The target is a heavy-metal-associated domain-containing protein from Pseudoflavonifractor.

Target sequence: MDSQHAYFSIANLNGTRGAAQIMQQLNTTPGVLSVQVSIRRQQVAVQYDASGIQQPQIRQKLSDMGYQSSTALSF

Starting antibody Fv, with heavy (HC) and light (LC) chains each numbered sequentially: VH: EVQLVESGGGLVQPGGSLRLSCAASGFTVSSSVMHWVRQAPGKGLEWVAYINLAAGNTDYADSVKGRFTISADTSKNTAYLQMNSLRAEDTAVYYCARDGPIRNGRFLDFPEYWGQGTLVTVSS VL: DIQMTQSPSSLSASVGDRVTITCRASQDINNLLAWYQQKPGKAPKLLIYSADNLQSGVPSRFSGSGSGTDFTLTISSLQPEDFATYYCQQDDSLPLTFGQGTKVEIK

Folding the sequences together gives this model.
Amino acid sequence: MDSQHAYFSIANLNGTRGAAQIMQQLNTTPGVLSVQVSIRRQQVAVQYDASGIQQPQIRQKLSDMGYQSSTALSF
Amino acid sequence: EVQLVESGGGLVQPGGSLRLSCAASGFTVSSSVMHWVRQAPGKGLEWVAYINLAAGNTDYADSVKGRFTISADTSKNTAYLQMNSLRAEDTAVYYCARDGPIRNGRFLDFPEYWGQGTLVTVSS
Amino acid sequence: DIQMTQSPSSLSASVGDRVTITCRASQDINNLLAWYQQKPGKAPKLLIYSADNLQSGVPSRFSGSGSGTDFTLTISSLQPEDFATYYCQQDDSLPLTFGQGTKVEIK
């Protein structure tokens, strides 16, 4: 297992319903280990197994849900 | 190294206005989530508002919506709380605070660094 | 709004005692709970984040536990500098809400 962390800025992340959708969809995606969504940061933190999934696939999942995303520098 | 310094508190009559400032050092306000939290004399803590300047989103407690406005100025690295239509129940020490950074791969989404507060007294 | 209820409202204890403070959320907040210490005339200081993670620089006698709706802050051996009021705070949803506080007095 090759655990990595990635952080994405999400445009138009509003409300707890949107956050819950992202968590559900990403947490059930093979290779994703854990997900945290911050509404006030407008960001998603993803821990993933890099041998099973890569950041472009994670961003594609966000895009499939209708979110425009970019890689975030969160510090 | 992180410091938050509130200023602008004072005595004001009901219906009056006051602007609080929160000067930040050791980090940039534009890359952080900033809060105002207040504490009435002898009482507990009440969250007031947050701003994420980079993302352009804010939110407010119901008790202050329509009367208070949170803002920030990146050139001065300072957050503000504009308080209008002040009431006696707004009397409190007002703290500014910053959310935590990323730690161990996760967001620390709660106020971690706090200023020392500034007292606002609303009294006729 | 999520109500946070702390118990007890106050307590007195001797130096060296084990002290426990509880916090109950009105709904499931997972582990999205923080504990703060506030001394008279000072700002709150973060002690514990995400229910059980010790903030850097906080003495190891402080610990947190719990998930869901029931949470506990423990001071394993009370020290004179621990005289303060302690607050829990949920960060699951807005508005952010705090417990009413627990005042710890040293005998």

Every structure and binding effect described here is a computed prediction, not a measurement.

HC F107W + LC D91N is predicted to weaken binding sharply. In CDR-H3, HC F107 lies across target Q36, S38, R41 and Q43 to A45. Tryptophan keeps these contacts and adds others, but LC N91 offers target R40 only a hydrogen bond where aspartate made a salt bridge. Lost charge pairing may outweigh the extra packing.

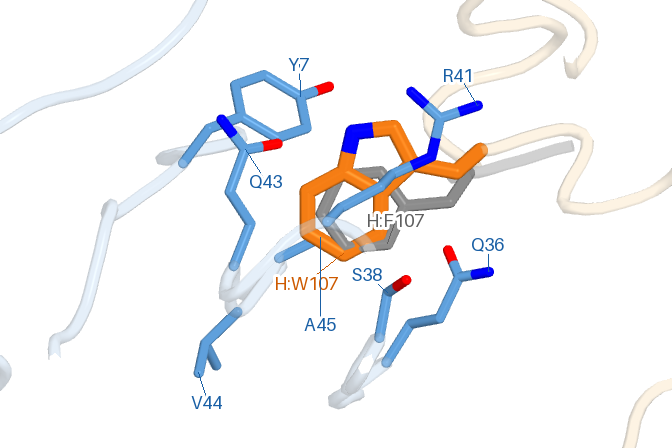
HC F107W beside target Y7, Q36, S38, R41 and Q43 to A45, with the old side chain gray, the new one orange and target residues blue. Each close-up shows one of several predicted models, with close polar atoms joined by dashes; the discussion ignores those that don't recur across predictions.

With HC Y50F + HC F107V, predicted binding weakens greatly, and no reliable pose emerges. HC Y50, which rests against target R40, loses its hydroxyl, while valine probably covers too little of the surface beneath HC F107.

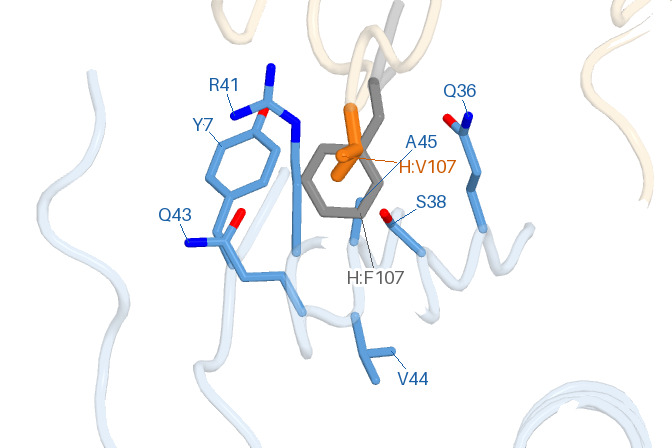
HC F107V with target Y7, Q36, S38, R41 and Q43 to A45.

HC S31N + HC P101V is predicted to strengthen binding, and becomes the parent. Neither residue at HC 31 holds a stable contact, and valine, like proline, only grazes target R41, though it also brushes F75. HC F107 now reaches target Y7, so removing proline may let the loop settle differently.

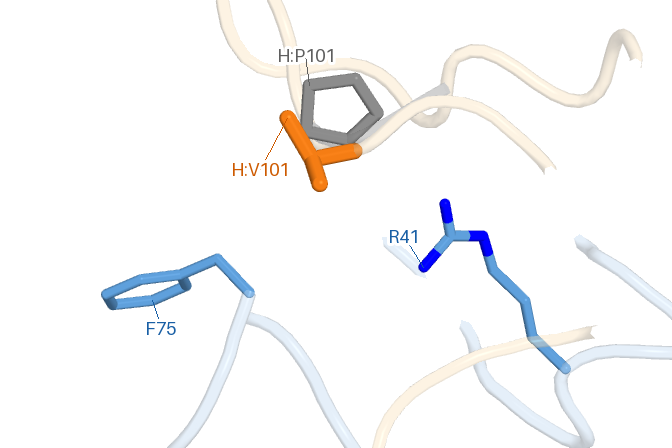
HC P101V near target R41 and F75.

HC I102Y + HC G105I weakens predicted binding severely. HC I102 makes a backbone hydrogen bond to target F75, and HC G105 makes one to Y7. Both disappear, although tyrosine still touches target Y7 and isoleucine reaches H5 and Q47. The bulkier side chains may displace the loop's backbone.

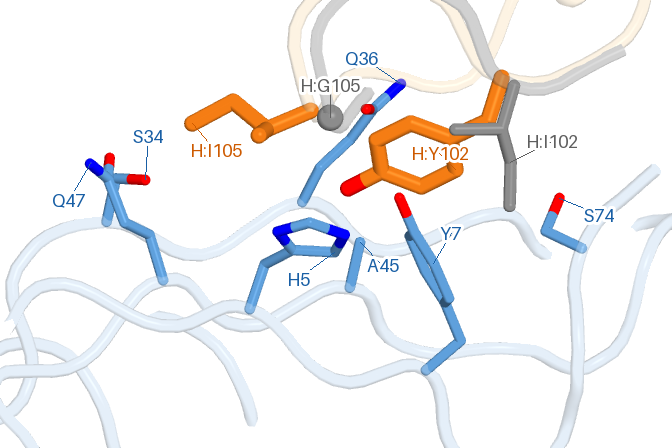
HC I102Y + HC G105I among target H5, Y7, S34, Q36, A45, Q47 and S74.

HC A54Y + HC R106W is predicted to strengthen binding, and both substitutions are carried forward. HC R106 touches only target Q36, whereas tryptophan spreads over H5, S34, V35, Q36, A45 and Q47. A broad, flat ring plausibly suits these strands. HC Y54 merely brushes target S9, and HC N57 gains a hydrogen bond to the R40 backbone.

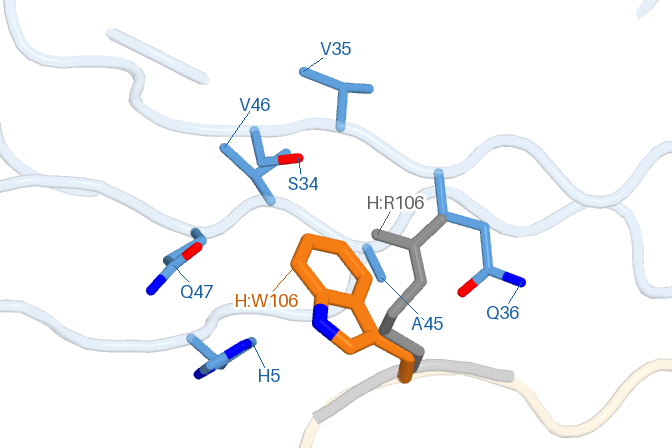
HC R106W against target H5, S34 to Q36 and A45 to Q47.

For HC D99S + HC G100E, the prediction is much weaker binding, with no dependable pose. Serine cannot reproduce the salt bridge from HC D99 to target R40. Glutamate may also disturb the backbone hydrogen bond that HC G100 makes to target R41.

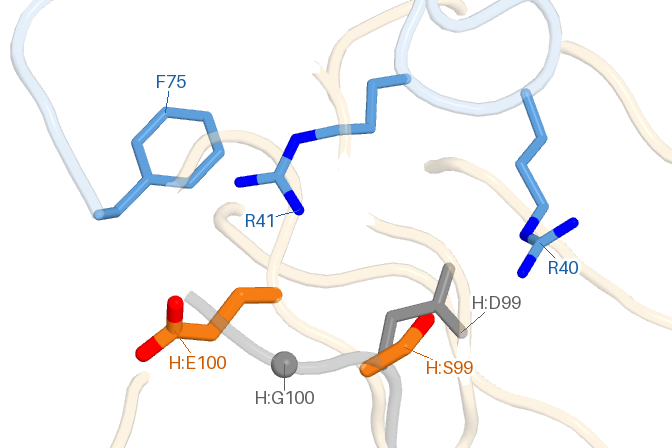
HC D99S + HC G100E laid onto the parent's pose, near target R40, R41 and F75.

HC V33T + HC D99E is predicted to weaken binding. Glutamate preserves the salt bridge to target R40, but the more polar threonine hardly meets R40 and R41, which valine presses against. HC N57 also loses its hydrogen bond to target R40. Keeping the charge is apparently not enough.

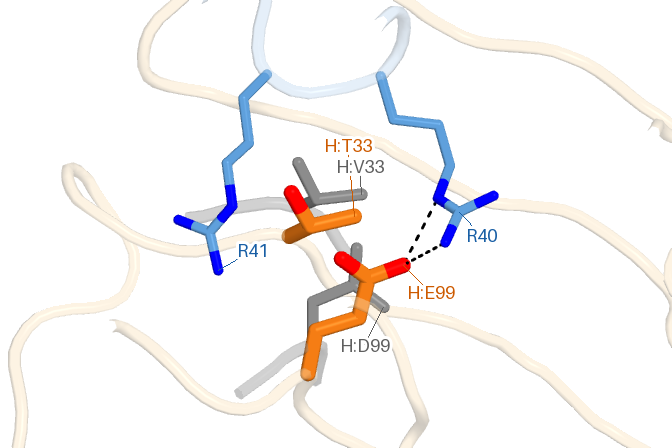
HC V33T + HC D99E beside target R40 and R41.

Binding is predicted to weaken greatly with HC N57G + HC F107T, and the pose becomes uncertain. Glycine removes the side chain that bonds to the target R40 backbone and touches Q42. Threonine puts a small polar group in place of the ring at HC 107, probably leaving the strands poorly covered.

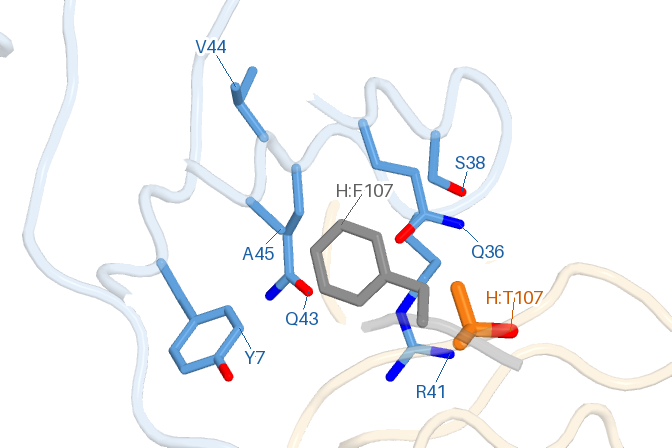
HC F107T laid onto the parent's pose, with target Y7, Q36, S38, R41 and Q43 to A45.

HC V33A + HC L108F is predicted to weaken binding markedly. Alanine gives up valine's contacts with target R40 and R41, and HC H35 loses touch with R40. HC F108 gains a backbone hydrogen bond to target R41, which leucine only skims. This and other new contacts seemingly fail to compensate for looser packing around the arginines.

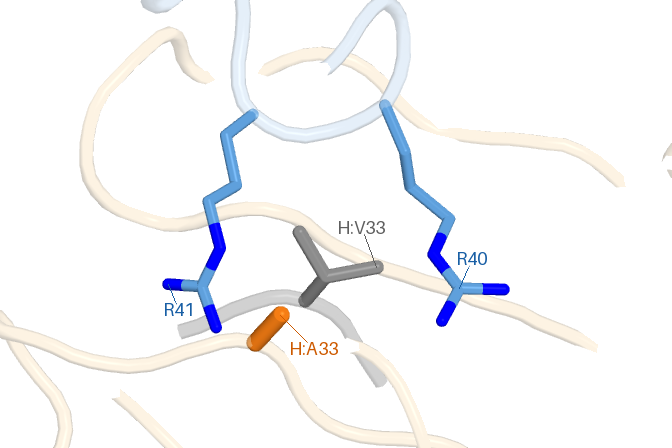
HC V33A near target R40 and R41.

HC N57Y + HC W106F weakens predicted binding. Tyrosine retains the contact with target Q42 but loses asparagine's hydrogen bond to R40. Phenylalanine covers part of tryptophan's patch, missing target V35 and Q47. Either loss could account for the result.

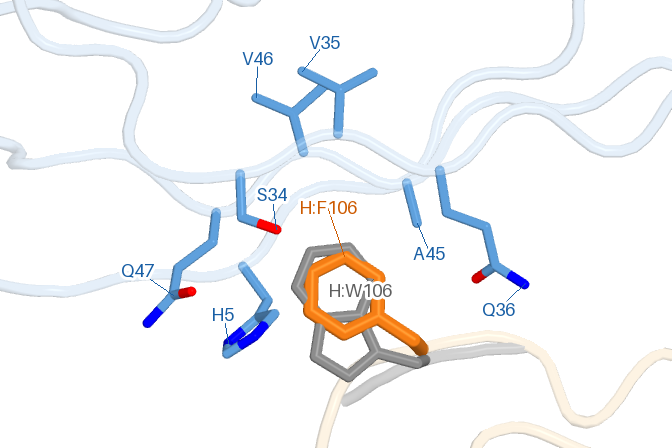
HC W106F against target H5, S34 to Q36 and A45 to Q47.

HC V101P + HC W106R, which restores two starting residues, is predicted to weaken binding substantially. Proline only grazes target F75, against which valine now rests, and arginine reduces tryptophan's broad footprint to a glancing contact with Q36. HC G105 also loses its hydrogen bond to target Y7.

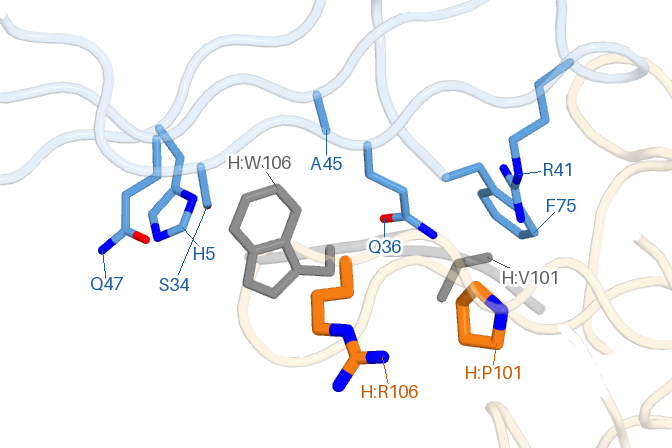
HC V101P + HC W106R with target H5, S34, Q36, R41, A45, Q47 and F75.

HC D99W + HC W106N is predicted to weaken binding drastically, and the antibody adopts a different pose. HC W99 leans on target R40 without pairing with its charge, and HC N106 makes no lasting contact. Removing two anchors together probably explains the shift.

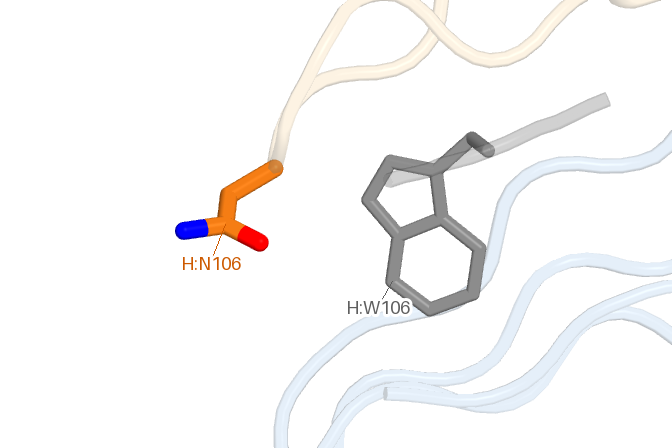
HC W106N with the parent laid onto the new pose, where no target residue is close enough to be drawn.

HC L53T + HC V101G is predicted to strengthen binding, giving a new parent. Neither residue at HC 53 engages the target steadily. Glycine trades valine's packing on target F75 for a backbone hydrogen bond to R41. Its flexibility may let CDR-H3 fit this arginine more closely, though the threonine could contribute indirectly.

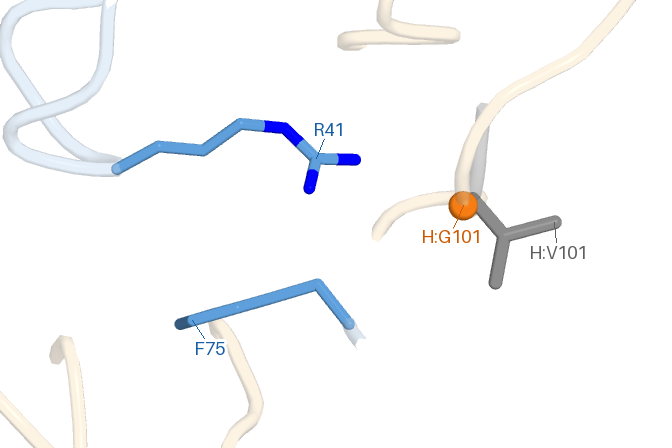
HC V101G near target R41 and F75.

HC N52S + HC I102L leaves predicted binding essentially unchanged, so the parent stays. Serine keeps asparagine's hydrogen bond to the target R40 backbone but loses the one to R41. Leucine retains target Y7 and adds S74 and F75. Elsewhere, HC Y54 engages target R41 and Q43, while the HC D99 salt bridge and HC G100 hydrogen bond vanish. Gains and losses appear to cancel.

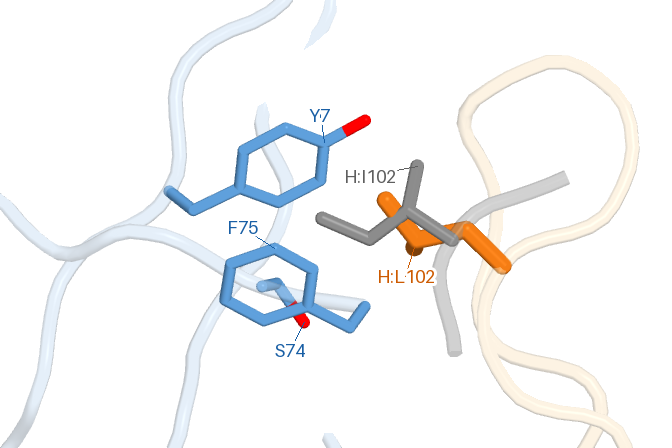
HC I102L beside target Y7, S74 and F75.

With HC Y50E + HC W106T, binding is predicted to weaken severely, and no trustworthy pose is found. Glutamate could in principle pair with target R40, but it removes the ring that lies against that arginine. Threonine is probably too small to cover the strand patch under HC W106.

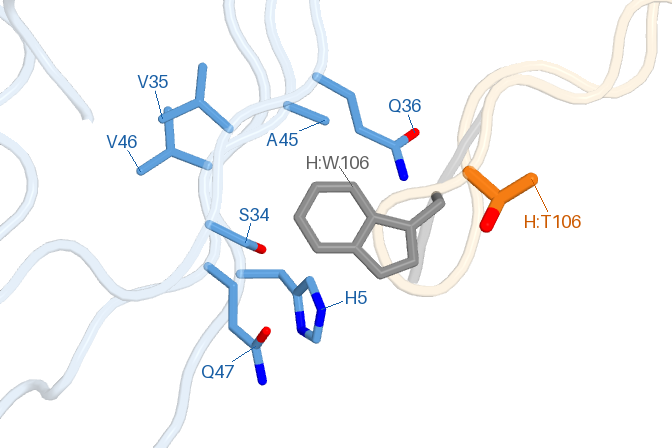
HC W106T with target H5, S34 to Q36 and A45 to Q47.

HC N57D + HC G105R greatly weakens predicted binding and leaves the pose unresolved. Unlike asparagine, aspartate cannot donate a side-chain hydrogen bond, which may cost the link to the target R40 backbone. Arginine may crowd the spot where the HC G105 backbone bonds to target Y7.

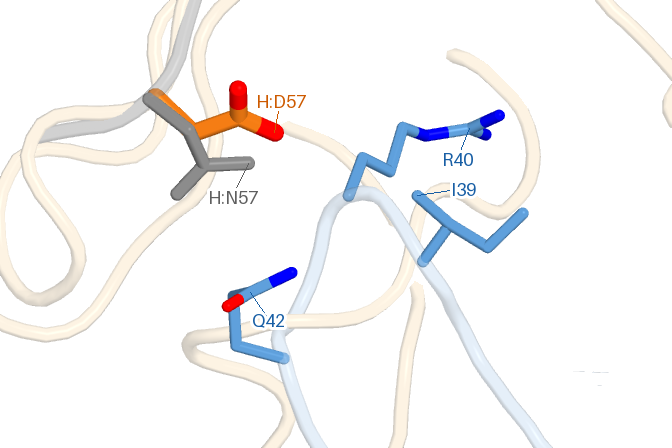
HC N57D laid onto the parent's pose, near target I39, R40 and Q42.

HC N57L + HC F107I is predicted to weaken binding sharply. Leucine touches target Q42 but cannot make asparagine's bond to R40. Isoleucine keeps most of phenylalanine's contacts, losing target Y7. HC H35 and HC D99 also let go of target R40, and HC N52 of R41, suggesting that the disturbance spreads through the site.

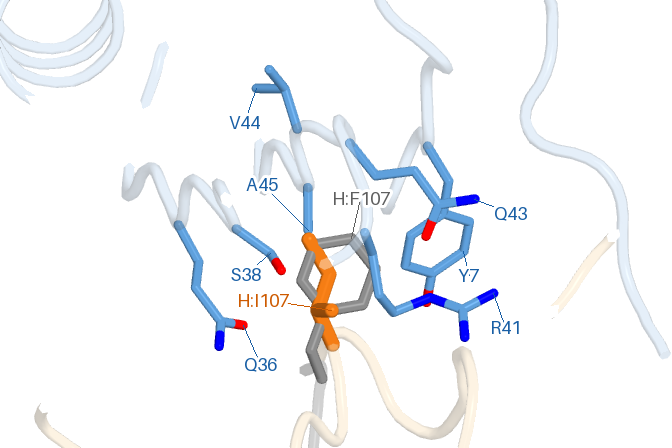
HC F107I with target Y7, Q36, S38, R41 and Q43 to A45.

The best design overall differs from the start by HC S31N + HC L53T + HC A54Y + HC P101G + HC R106W. It is predicted to bind much more strongly, with a confidently modelled interface.

Its sequence is: VH: EVQLVESGGGLVQPGGSLRLSCAASGFTVSNSVMHWVRQAPGKGLEWVAYINTYAGNTDYADSVKGRFTISADTSKNTAYLQMNSLRAEDTAVYYCARDGGIRNGWFLDFPEYWGQGTLVTVSS VL: DIQMTQSPSSLSASVGDRVTITCRASQDINNLLAWYQQKPGKAPKLLIYSADNLQSGVPSRFSGSGSGTDFTLTISSLQPEDFATYYCQQDDSLPLTFGQGTKVEIK

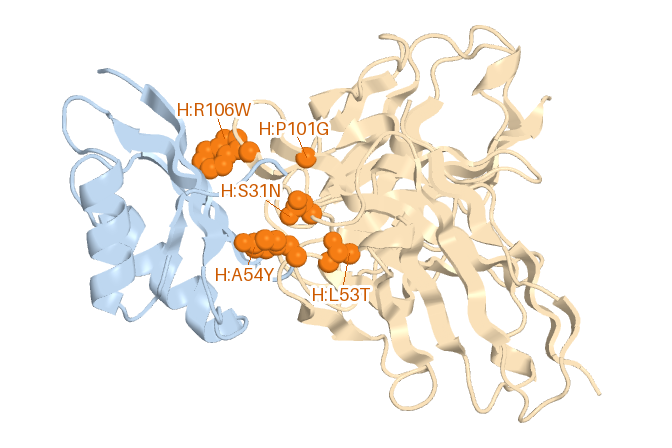
The whole final complex, with the target pale blue, the binder pale orange and side chains that differ from the start as orange spheres.

Because every variant changes two residues, preferences at single positions remain inferences. At the target's R40 and R41 loop, the predictions favor acidic partners backed by close packing. HC D99 and LC D91 pair with R40, and HC D109 with R41, while HC V33, H35 and Y50 pack alongside. Asparagines at HC 52 and 57 bond to the target loop's backbone, and glycines at HC 100 and 101 offer their own backbone to R41.

On the neighboring strands, the predictions favor aromatic cover: phenylalanine at HC 107 across target Y7, Q36, S38 and Q43 to A45, and tryptophan at HC 106 from S34 to Q47 and H5. Target Y7 is also well served by isoleucine or leucine at HC 102 and glycine at HC 105.

The changes to avoid are those that accompany weaker predicted binding: neutralizing the partners of target R40, shrinking the rings at HC 106 and 107, replacing HC N57 or HC V33, and adding bulk at HC G100 or HC G105.